# Designing a minibinder against an L,D-transpeptidase

The target is an L,D-transpeptidase from candidate phyla bacteria.

Target sequence: MISLNATNLLGASQSEKILSEFNAHDQKLTFEEKLGKGIKVPIIYPGLKKYFPQTLLEVQQDPQFSNYSFSNPNTLILLKTKSGRHALAYYQNGTLAMTSFVSIGTLRHKTISGQYTITPDQIRRRSRKYKNAPMPYSLHVSGGYYIHQGTSTGYPLSHGCIRVPGLYQQWLYKQIKQEGNTQIIIHNPYQPTSFKKGE

Starting binder: MSLEEIIERLDEEERELFYKFFDDEVKERIEYGGDDIDDDESYRRAAAELREDMSHLTLEQIRDIIEDLKYQEQ

A model of the two together, with the target as the first chain:
């Protein structure tokens, strides 16, 4: 019996078998399984596909986003979905590449709306949870605010930083290091946003 | 419904996951603030803050959190 979530059973034959047993129809593939098989479709956290358009051009064309620059085809969109949960979409070269639920700051420690350039960076603080190691896979947004890996609920429970589930954040970090010049739009994060088709 | 009333309605597996999540969130707040996670006063203060921040969540929303915890740990 092979566990889908516990091991480095990323050998091609095991990953292919697991994928074929769970292929299609809303059955989730783990993030590791998609990476192991070289699947080129967008990496979608379960339940989030309907909340984001497939292209950055569609985001740009929505009047709610008229005040942002879309000159950069590598852009993250962070918003509160109509479900009331926060989510992040990554558009790579103008096309949706990843979505994930995220945790953002509480009302007491708000994650600040705006448009920012993201850079790979290490958080200056060391995590005692990880035996004082630097916080890996951190992306700097502005001031003391970062995007980093951590448990992510879609509810605003953090101290201001944006948390993305570990493997999603690791993949995202790698893409941004490779692509460079990436931006995030933090759009109205405490009020629900929907695109026309999702409502 | 209070958070404590919600916790009483969770089954054993759900409650264990929730308590682990709660403890992890408290420790992250302490570390973010630059404090010692082994300091009882820092823990108590961060836990009270988190409890207040969660006071608006419903049973359904807490169960949403728990389901995502299960997914993310796989």
């Amino acid at each position: 019996m092979i566990s889908l979530n516990a091991t480095n059973l990323l050998g091609a034959s095991q990953s292919e078998k697991i994928l074929s047993e769970f292929n299609a129809h809303d059955q989730k593939l783990t993030f590791e399984e998609k990476l192991g098989k070289g699947i080129k479709v967008p990496i979608i956290y379960p339940g989030l596909k309907k909340y984001f358009p497939q292209t950055l051009l569609e985001v740009q064309q929505d009047p709610q986003f008229s005040n942002y620059s879309f000159s950069n085809p590598n852009t993250l969109i962070l918003l509160k979905t109509k479900s009331g949960r926060h989510a992040l979409a990554y558009y790579q070269n103008g096309t949706l590449a990843m979505t994930s639920f995220v945790s953002i700051g509480t009302l007491r420690h708000k994650t600040i709306s705006g448009q920012y350039t993201i850079t790979p960076d290490q958080i200056r603080r060391r995590s005692r949870k990880y035996k004082n190691a630097p916080m890996p896979y951190s992306l700097h947004v502005s001031g003391g605010y970062y995007i980093h890996q951590g448990t992510s609920t879609g509810y605003p429970l953090s101290h201001g930083c944006i948390r993305v589930p570990g493997l999603y954040q690791q993949w995202l970090y790698k893409q941004i290091k490779q692509e460079g010049n990436t931006q995030i739009i933090i759009h109205n994060p405490y009020q629900p946003t929907s695109f026309k088709k999702g409502e | 419904m209070s958070l404590e009333e919600i916790i009483e309605r969770l089954d054993e597996e759900e409650r264990e996951l929730f308590y682990k999540f709660f403890d992890d969130e408290v420790k992250e707040r302490i570390e973010y603030g630059g404090d010692d996670i082994d300091d009882d006063e820092s823990y108590r203060r961060a836990a009270a803050e988190l409890r207040e921040d969660m006071s608006h969540l419903t049973l359904e929303q807490i169960r949403d959190i728990i389901e995502d915890l299960k997914y993310q740990e796989q």

Every structure here, and every gain or loss of binding, is a computational estimate rather than a measurement.

## Around the target's T153 and Y45

Q: The first step applies F21->K + D36->M + E52->D to the starting binder, our initial reference. F21 rests against the target's T151 and T153, while D36 and E52 form salt bridges with its R128 and R108, respectively. Do these replacements tend to improve or spoil binding?

A: They are predicted to spoil it badly. The variant cannot be placed reliably on the target. Putting a charge where a phenyl ring sat is a plausible cause, though the other replacements may contribute.

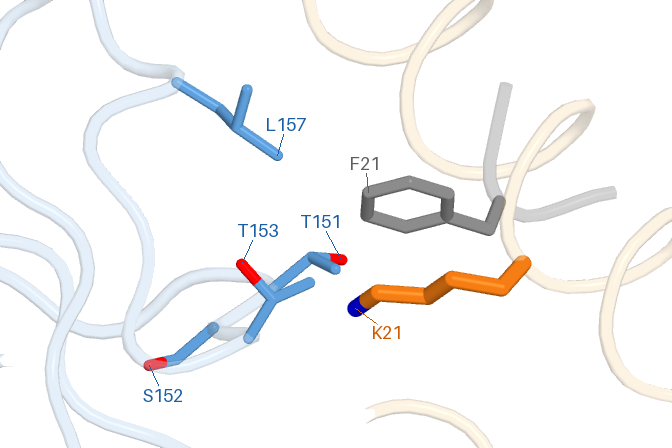
F21->K near target T151, T153 and L157, with the old side chain gray, the new one orange and target residues blue. In every panel, a dashed line is a polar contact in that particular model; some don't hold up in repeat predictions, and the text doesn't count them.

Q: Binder I37 lies against the target's R128, and I65 against its T153 and Y155. Is the I37->V + I65->L variant going to bind worse?

A: Yes, far worse in the prediction, with no dependable binding position. Both replacements stay hydrophobic, so side-chain shape may matter, but the contacts do not explain so large a loss.

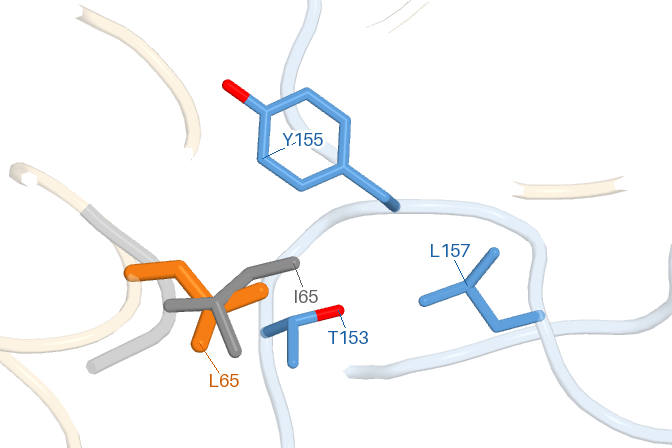
I65->L beside target T153, Y155 and L157.

Q: On binder helix 4, D68, Y71 and Q72 all contact the target's Y45. D68 also pairs with target R85, Y71 hydrogen-bonds to target Y168, and Q72 to the backbone of target S152. If the reference acquires D68->L + Y71->E + Q72->D, which way does binding move?

A: Sharply downward, by prediction. No credible complex emerges, perhaps because an aromatic ring and a network of polar contacts are disturbed together.

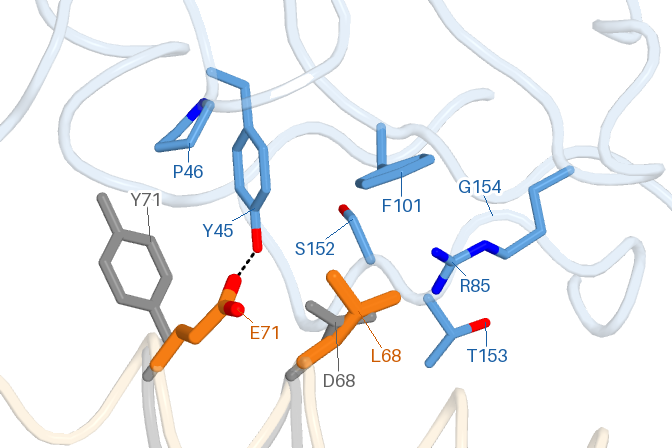
D68->L + Y71->E with target Y45, P46, R85 and F101.

## The target's arginines and Y155

Q: Binder D53 touches target T106 and forms a salt bridge with R108, while binder D64 hydrogen-bonds to target Y155. Is D53->Y + D64->F a neutral change for binding?

A: No, it is computed to be detrimental. The binder sits differently, with Y53 against target T106 and L157, and F64 against target P165, L167 and Y168. The new aromatic contacts apparently fail to repay the lost polar ones.

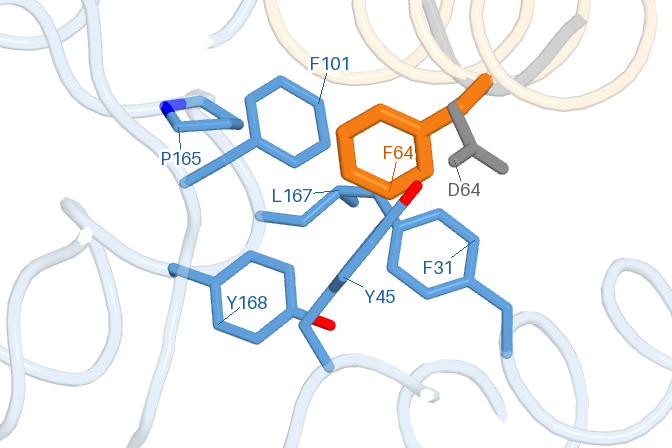
D64->F near target P165, L167 and Y168, with the old binder superimposed on the new placement.

Q: Binder E31 lies along target S127 and R128, hydrogen-bonding to the latter's backbone, and binder L69 grazes target T151. What does E31->K + L69->M do to affinity?

A: It reduces predicted affinity. M69 still only grazes, and K31 finds no lasting partner. The binder shifts, losing contacts that include E28's salt bridge to target R163. Lysine may be unwelcome beside this positively charged loop.

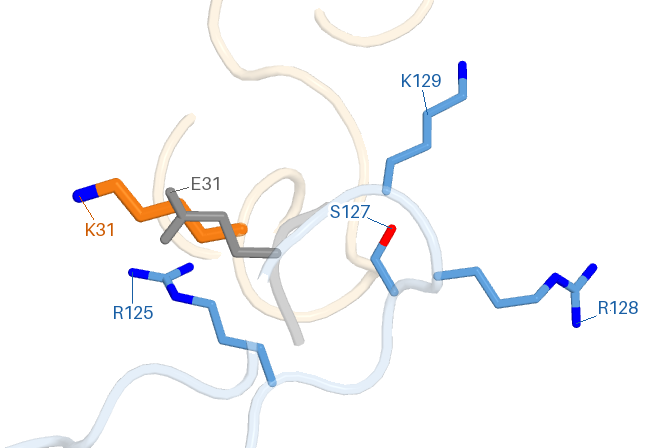
E31->K beside target R125, S127, R128 and K129.

Q: Binder E28 and E49 form salt bridges with target R163 and R108, respectively. We need a binder at least as good as the reference. Does E28->A + E49->Q clear that bar?

A: No, it is predicted to fall far short, and its placement becomes uncertain. Both replacements remove a negative charge, suggesting that pairing with the target's arginines helps position the binder.

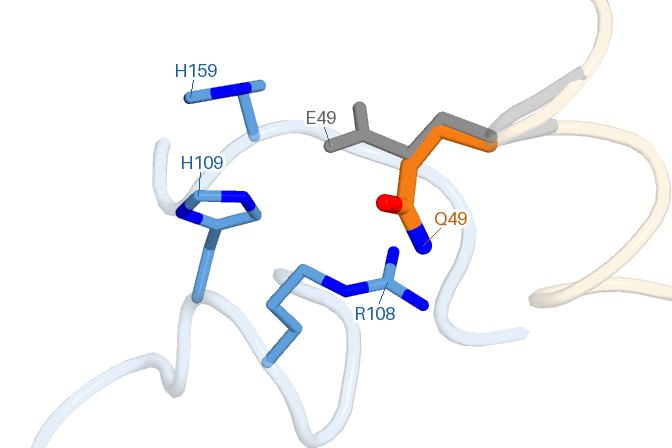
E49->Q near target R108, H109 and H159, with the variant superimposed on the earlier placement.

Q: Binder G33 and R51 have no stable target contacts, whereas D68 engages the target's Y45 and R85. Does G33->E + R51->M + D68->T tend to improve or spoil binding?

A: It improves modelled binding and becomes the reference. In a shifted complex, T68 hydrogen-bonds to target R85, E33 brushes target H159, and M51 makes no lasting contact. Binder I37 leaves target R128. Threonine may suit a site that is part polar and part aromatic, but no single replacement can be credited.

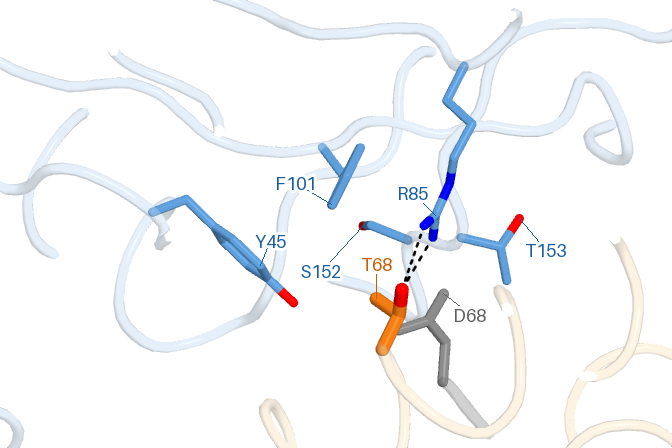
D68->T among target Y45, R85 and F101.

Q: Binder D38 has no regular partner on the target, and L57 leans on the target's Y155. Is the D38->S + L57->F variant going to bind worse?

A: No, it is expected to bind better, and both replacements are carried forward. F57 keeps the Y155 contact, possibly offering it a broader surface, while S38 stays unengaged. The accompanying shift may also matter: binder Q72 settles against target Y45, while binder E31 loses target S127 and D36 its bridge to target R128.

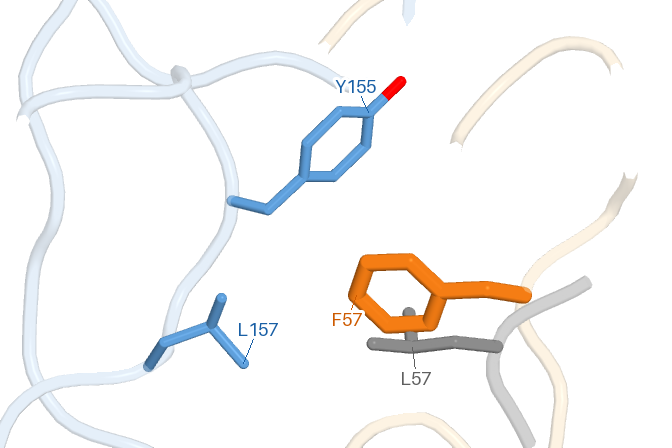
L57->F beside target Y155 and L157.

## Around the target's H159, R163 and P165

Q: Binder E31 now lacks a stable contact, Y32 rests on target H159, and L69 skims target T151. If the reference acquires E31->R + Y32->R + L69->Q, which way does binding move?

A: Downward, the prediction says. Both arginines reach target A133, and R32 trades H159 for contact with target Y130 and a hydrogen bond to H148. Meanwhile binder Q72 loses its hold on target Y45, so the local gains may come at the expense of helix 4.

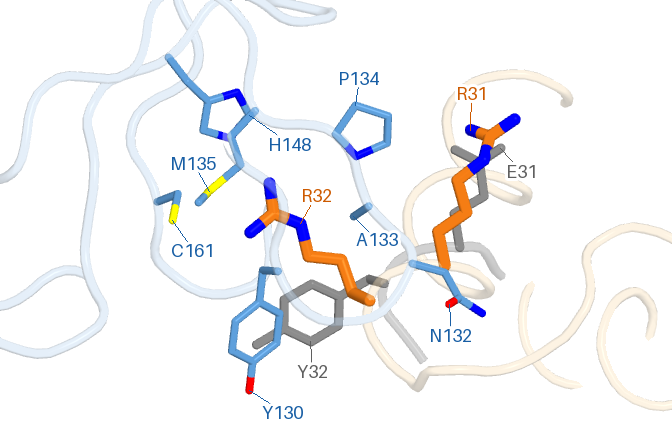
E31->R + Y32->R near target Y130, A133 and H148.

Q: Binder E28 pairs with the target's R163, while E52 and L69 lightly touch its R108 and T151, respectively. Is E28->M + E52->A + L69->P neutral for binding?

A: No, it is predicted to be strongly detrimental. M28 stays against R163 without a salt bridge, and A52 and P69 make no lasting contact. Proline probably distorts helix 4, which would fit binder Y71 and Q72 losing their hydrogen bonds to target Y168 and Y45.

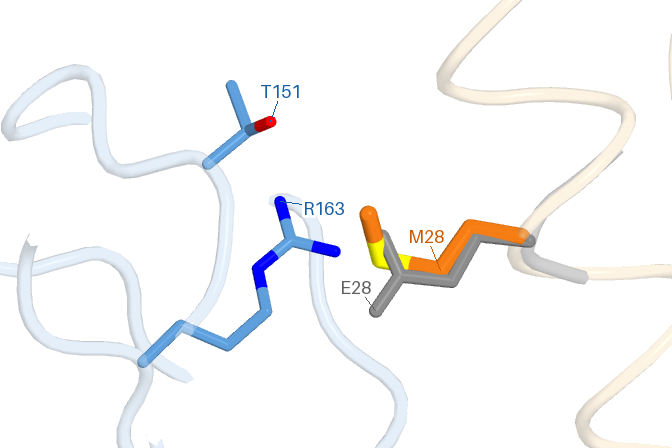
E28->M near target T151 and R163, with the old binder superimposed on the new placement.

Q: Binder E33 brushes target H159, and I37 is unengaged. Binder Q72 touches target P165 and hydrogen-bonds to Y45 and the S152 backbone. What does E33->Y + I37->Q + Q72->Y do to affinity?

A: It raises predicted affinity, giving a new reference. Y33 lies against target H159 and hydrogen-bonds to it. Y72 nestles among target Y45, P165 and Y168, with hydrogen bonds to S100 and the F101 backbone. Q37 has no stable partner, so the tyrosines, each combining a ring with a hydroxyl, are the likelier contributors.

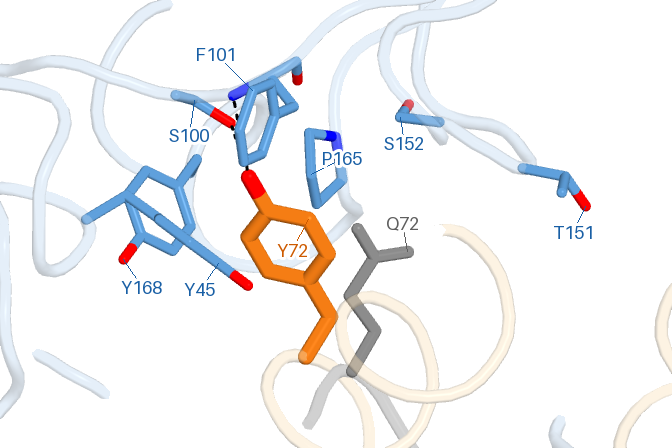
Q72->Y among target Y45, S100, F101, P165 and Y168.

Q: Binder D24, M54 and E67 make only glancing contact with target T151, L157 and Y45, respectively. Does D24->E + M54->R + E67->R at least match the reference?

A: No, its computed binding falls far short. E24 and R67 lose those faint contacts, and R54 still skims L157. The binder shifts, but these small contact changes do not explain the drop. Added positive charge may be unfavorable near the target's arginines.

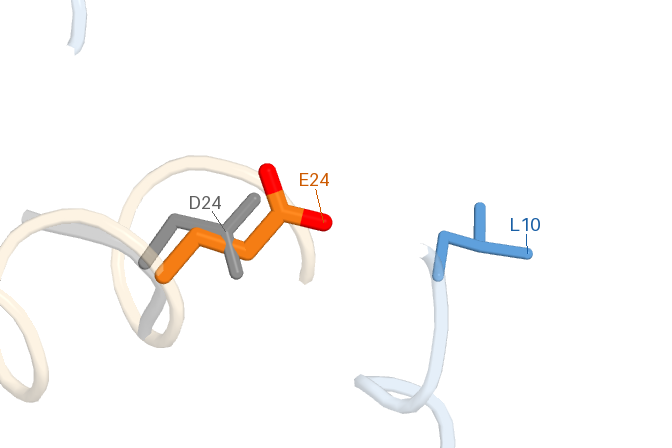
D24->E with target L10, the old binder superimposed on the new placement.

Q: Binder E28 now only brushes target H148, G150 and R163, while binder E49 keeps its salt bridge to target R108. Does E28->H + E49->Y tend to improve or spoil binding?

A: It spoils predicted binding severely. H28 hydrogen-bonds to R163, but Y49 hardly reaches R108, and binder E25 comes away from target L157. As with E28->A + E49->Q, removing the acids is a likely cause.

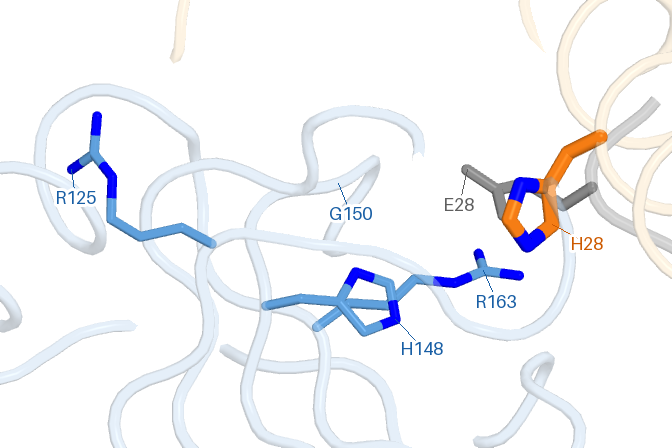
E28->H near target R125, H148, G150 and R163.

## The target's S100 and F101

Q: Binder E49 pairs with target R108, and Q74 has no stable contact. Binder Y72 sits among target Y45, P165 and Y168, hydrogen-bonding to S100 and F101. Is E49->D + Y72->F + Q74->M going to bind worse?

A: Yes, worse by prediction. D49 preserves the salt bridge and M74 reaches target T151. F72 keeps the ring contacts but lacks the hydroxyl for the hydrogen bonds, which may account for the loss.

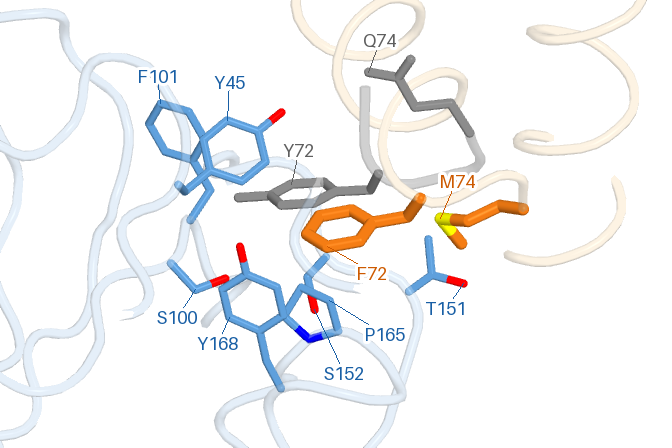
Y72->F + Q74->M with target Y45, S100, F101 and T151.

Q: Binder E28 grazes target H148, G150 and R163, and Y72 directs its hydroxyl at target S100 and F101. If the reference acquires E28->F + Y72->F, which way does binding move?

A: Downward, according to the model. F28 settles against H148, binder E25 leaves target L157, and F72 again forfeits the hydrogen bonds. The repeated loss suggests that the hydroxyl matters, although neither step tests it alone.

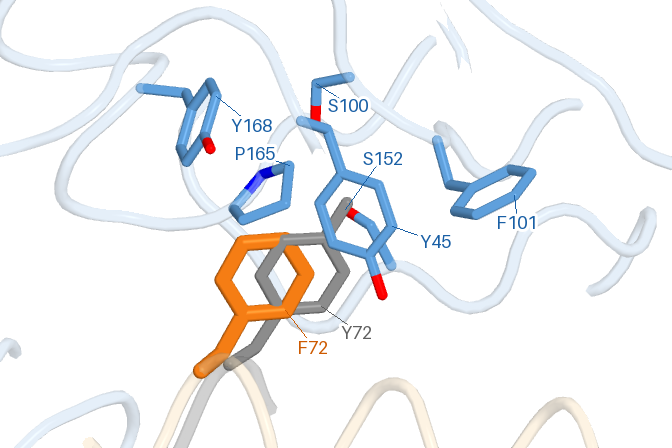
Y72->F among target Y45, S100, F101, P165 and Y168.

## The target's R108, L157 and H159

Q: Binder R29 lies against target H159 and hydrogen-bonds to the L157 backbone, despite the like charge of target R108 nearby. Binder E49 pairs with R108, and I65 touches target T153 and Y155. Does R29->K + E49->Q + I65->L clear the bar set by the reference?

A: No, it is expected to fall far short. K29 keeps H159 but loses the backbone bond, and Q49 touches R108 without a salt bridge. L65 retains its neighbors, while binder D64 loses its hydrogen bond to Y155. Even conservative replacements seem able to undo precise polar contacts.

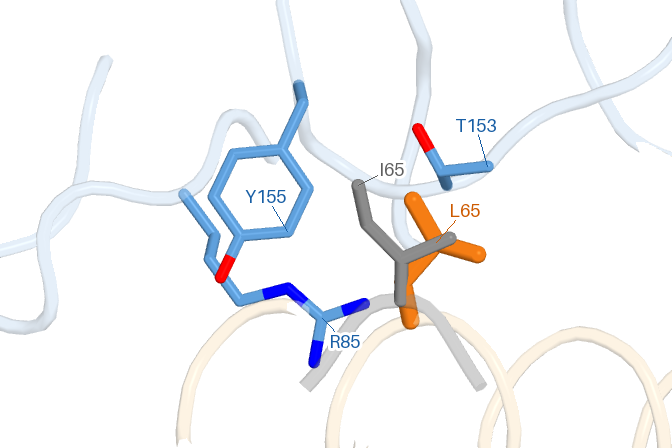
I65->L beside target R85, T153 and Y155.

Q: Binder E31 skims target R125, S127 and Y130. Binder Y33 hydrogen-bonds to target H159, and D53 pairs with target R108. Is E31->I + Y33->T + D53->Y a neutral change?

A: No, it is highly detrimental to modelled binding. I31 reaches target A133, and Y53 meets target L157 and hydrogen-bonds to the P156 backbone. However, the salt bridge is gone, T33 has no stable partner, and binder R29 releases both L157 and H159. These losses probably outweigh the gains.

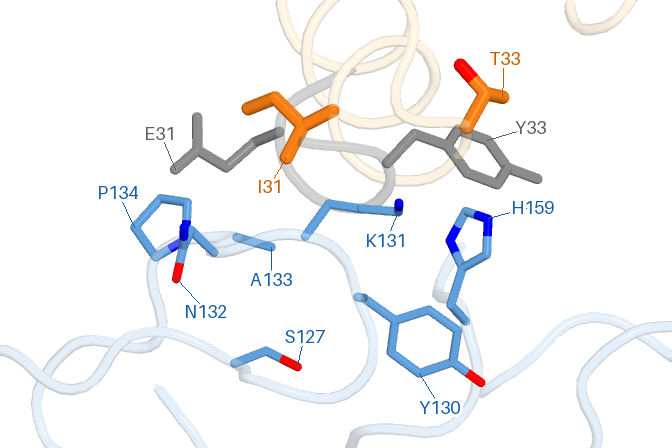
E31->I + Y33->T near target S127, Y130, A133 and H159.

Q: Binder K20 has no lasting contact, R29 holds target L157 and H159, and E31 skims the target loop around S127. What does K20->I + R29->F + E31->L do to affinity?

A: It reduces computed affinity. I20 remains unengaged and L31 just reaches S127. F29 still touches H159 but cannot hydrogen-bond to the L157 backbone, and binder Y33 loses its hydrogen bond to H159. Those bonds appear to be worth more than relief from repulsion by target R108.

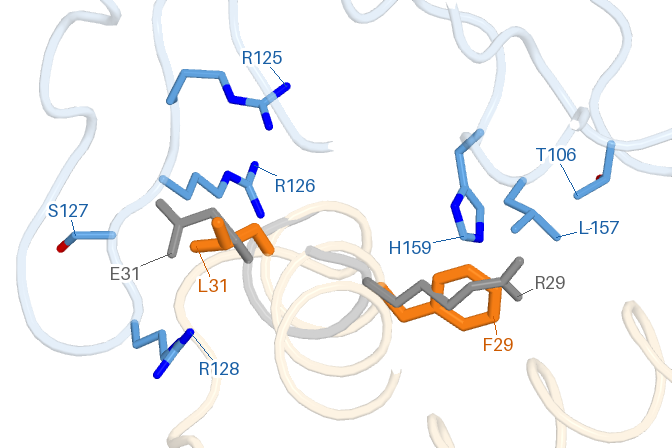
R29->F + E31->L with target S127, L157 and H159.

## The whole interface

The best design is the reference established by E33->Y + I37->Q + Q72->Y. It is predicted to bind far better than the start, from which it differs by G33->Y + I37->Q + D38->S + R51->M + L57->F + D68->T + Q72->Y.

Final binder: MSLEEIIERLDEEERELFYKFFDDEVKERIEYYGDDQSDDESYRRAAAELMEDMSHFTLEQIRDIIETLKYYEQ

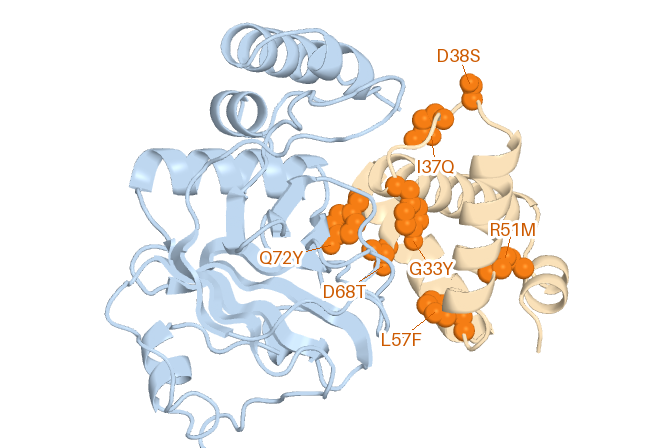
The final complex, with the target pale blue, the binder pale orange and side chains that differ from the start as orange spheres.

The predictions favor hydrophobic side chains at binder F21, F57 and I65, covering the target loop from T151 to L157. They favor tyrosine where ring and hydroxyl both find partners: Y33 at target H159, and Y72 among target Y45, P165 and Y168, within reach of S100 and F101. Binder Y32 and Y71 add aromatic contacts beside these sites, and the small, polar T68 hydrogen-bonds to target R85.

The favored design also keeps acids at binder E25, facing target R163, and at E49 and D53, facing target R108. Binder D64 hydrogen-bonds to target Y155, and R29 to the backbone of target L157.

Because the replacements come in groups, each preference remains an inference. Together, the predictions argue against removing the acids at binder positions 28, 49 and 53, adding positive charge near the target's arginines, putting proline in helix 4, or giving up the hydrogen bonds of binder R29, Y33 and Y72.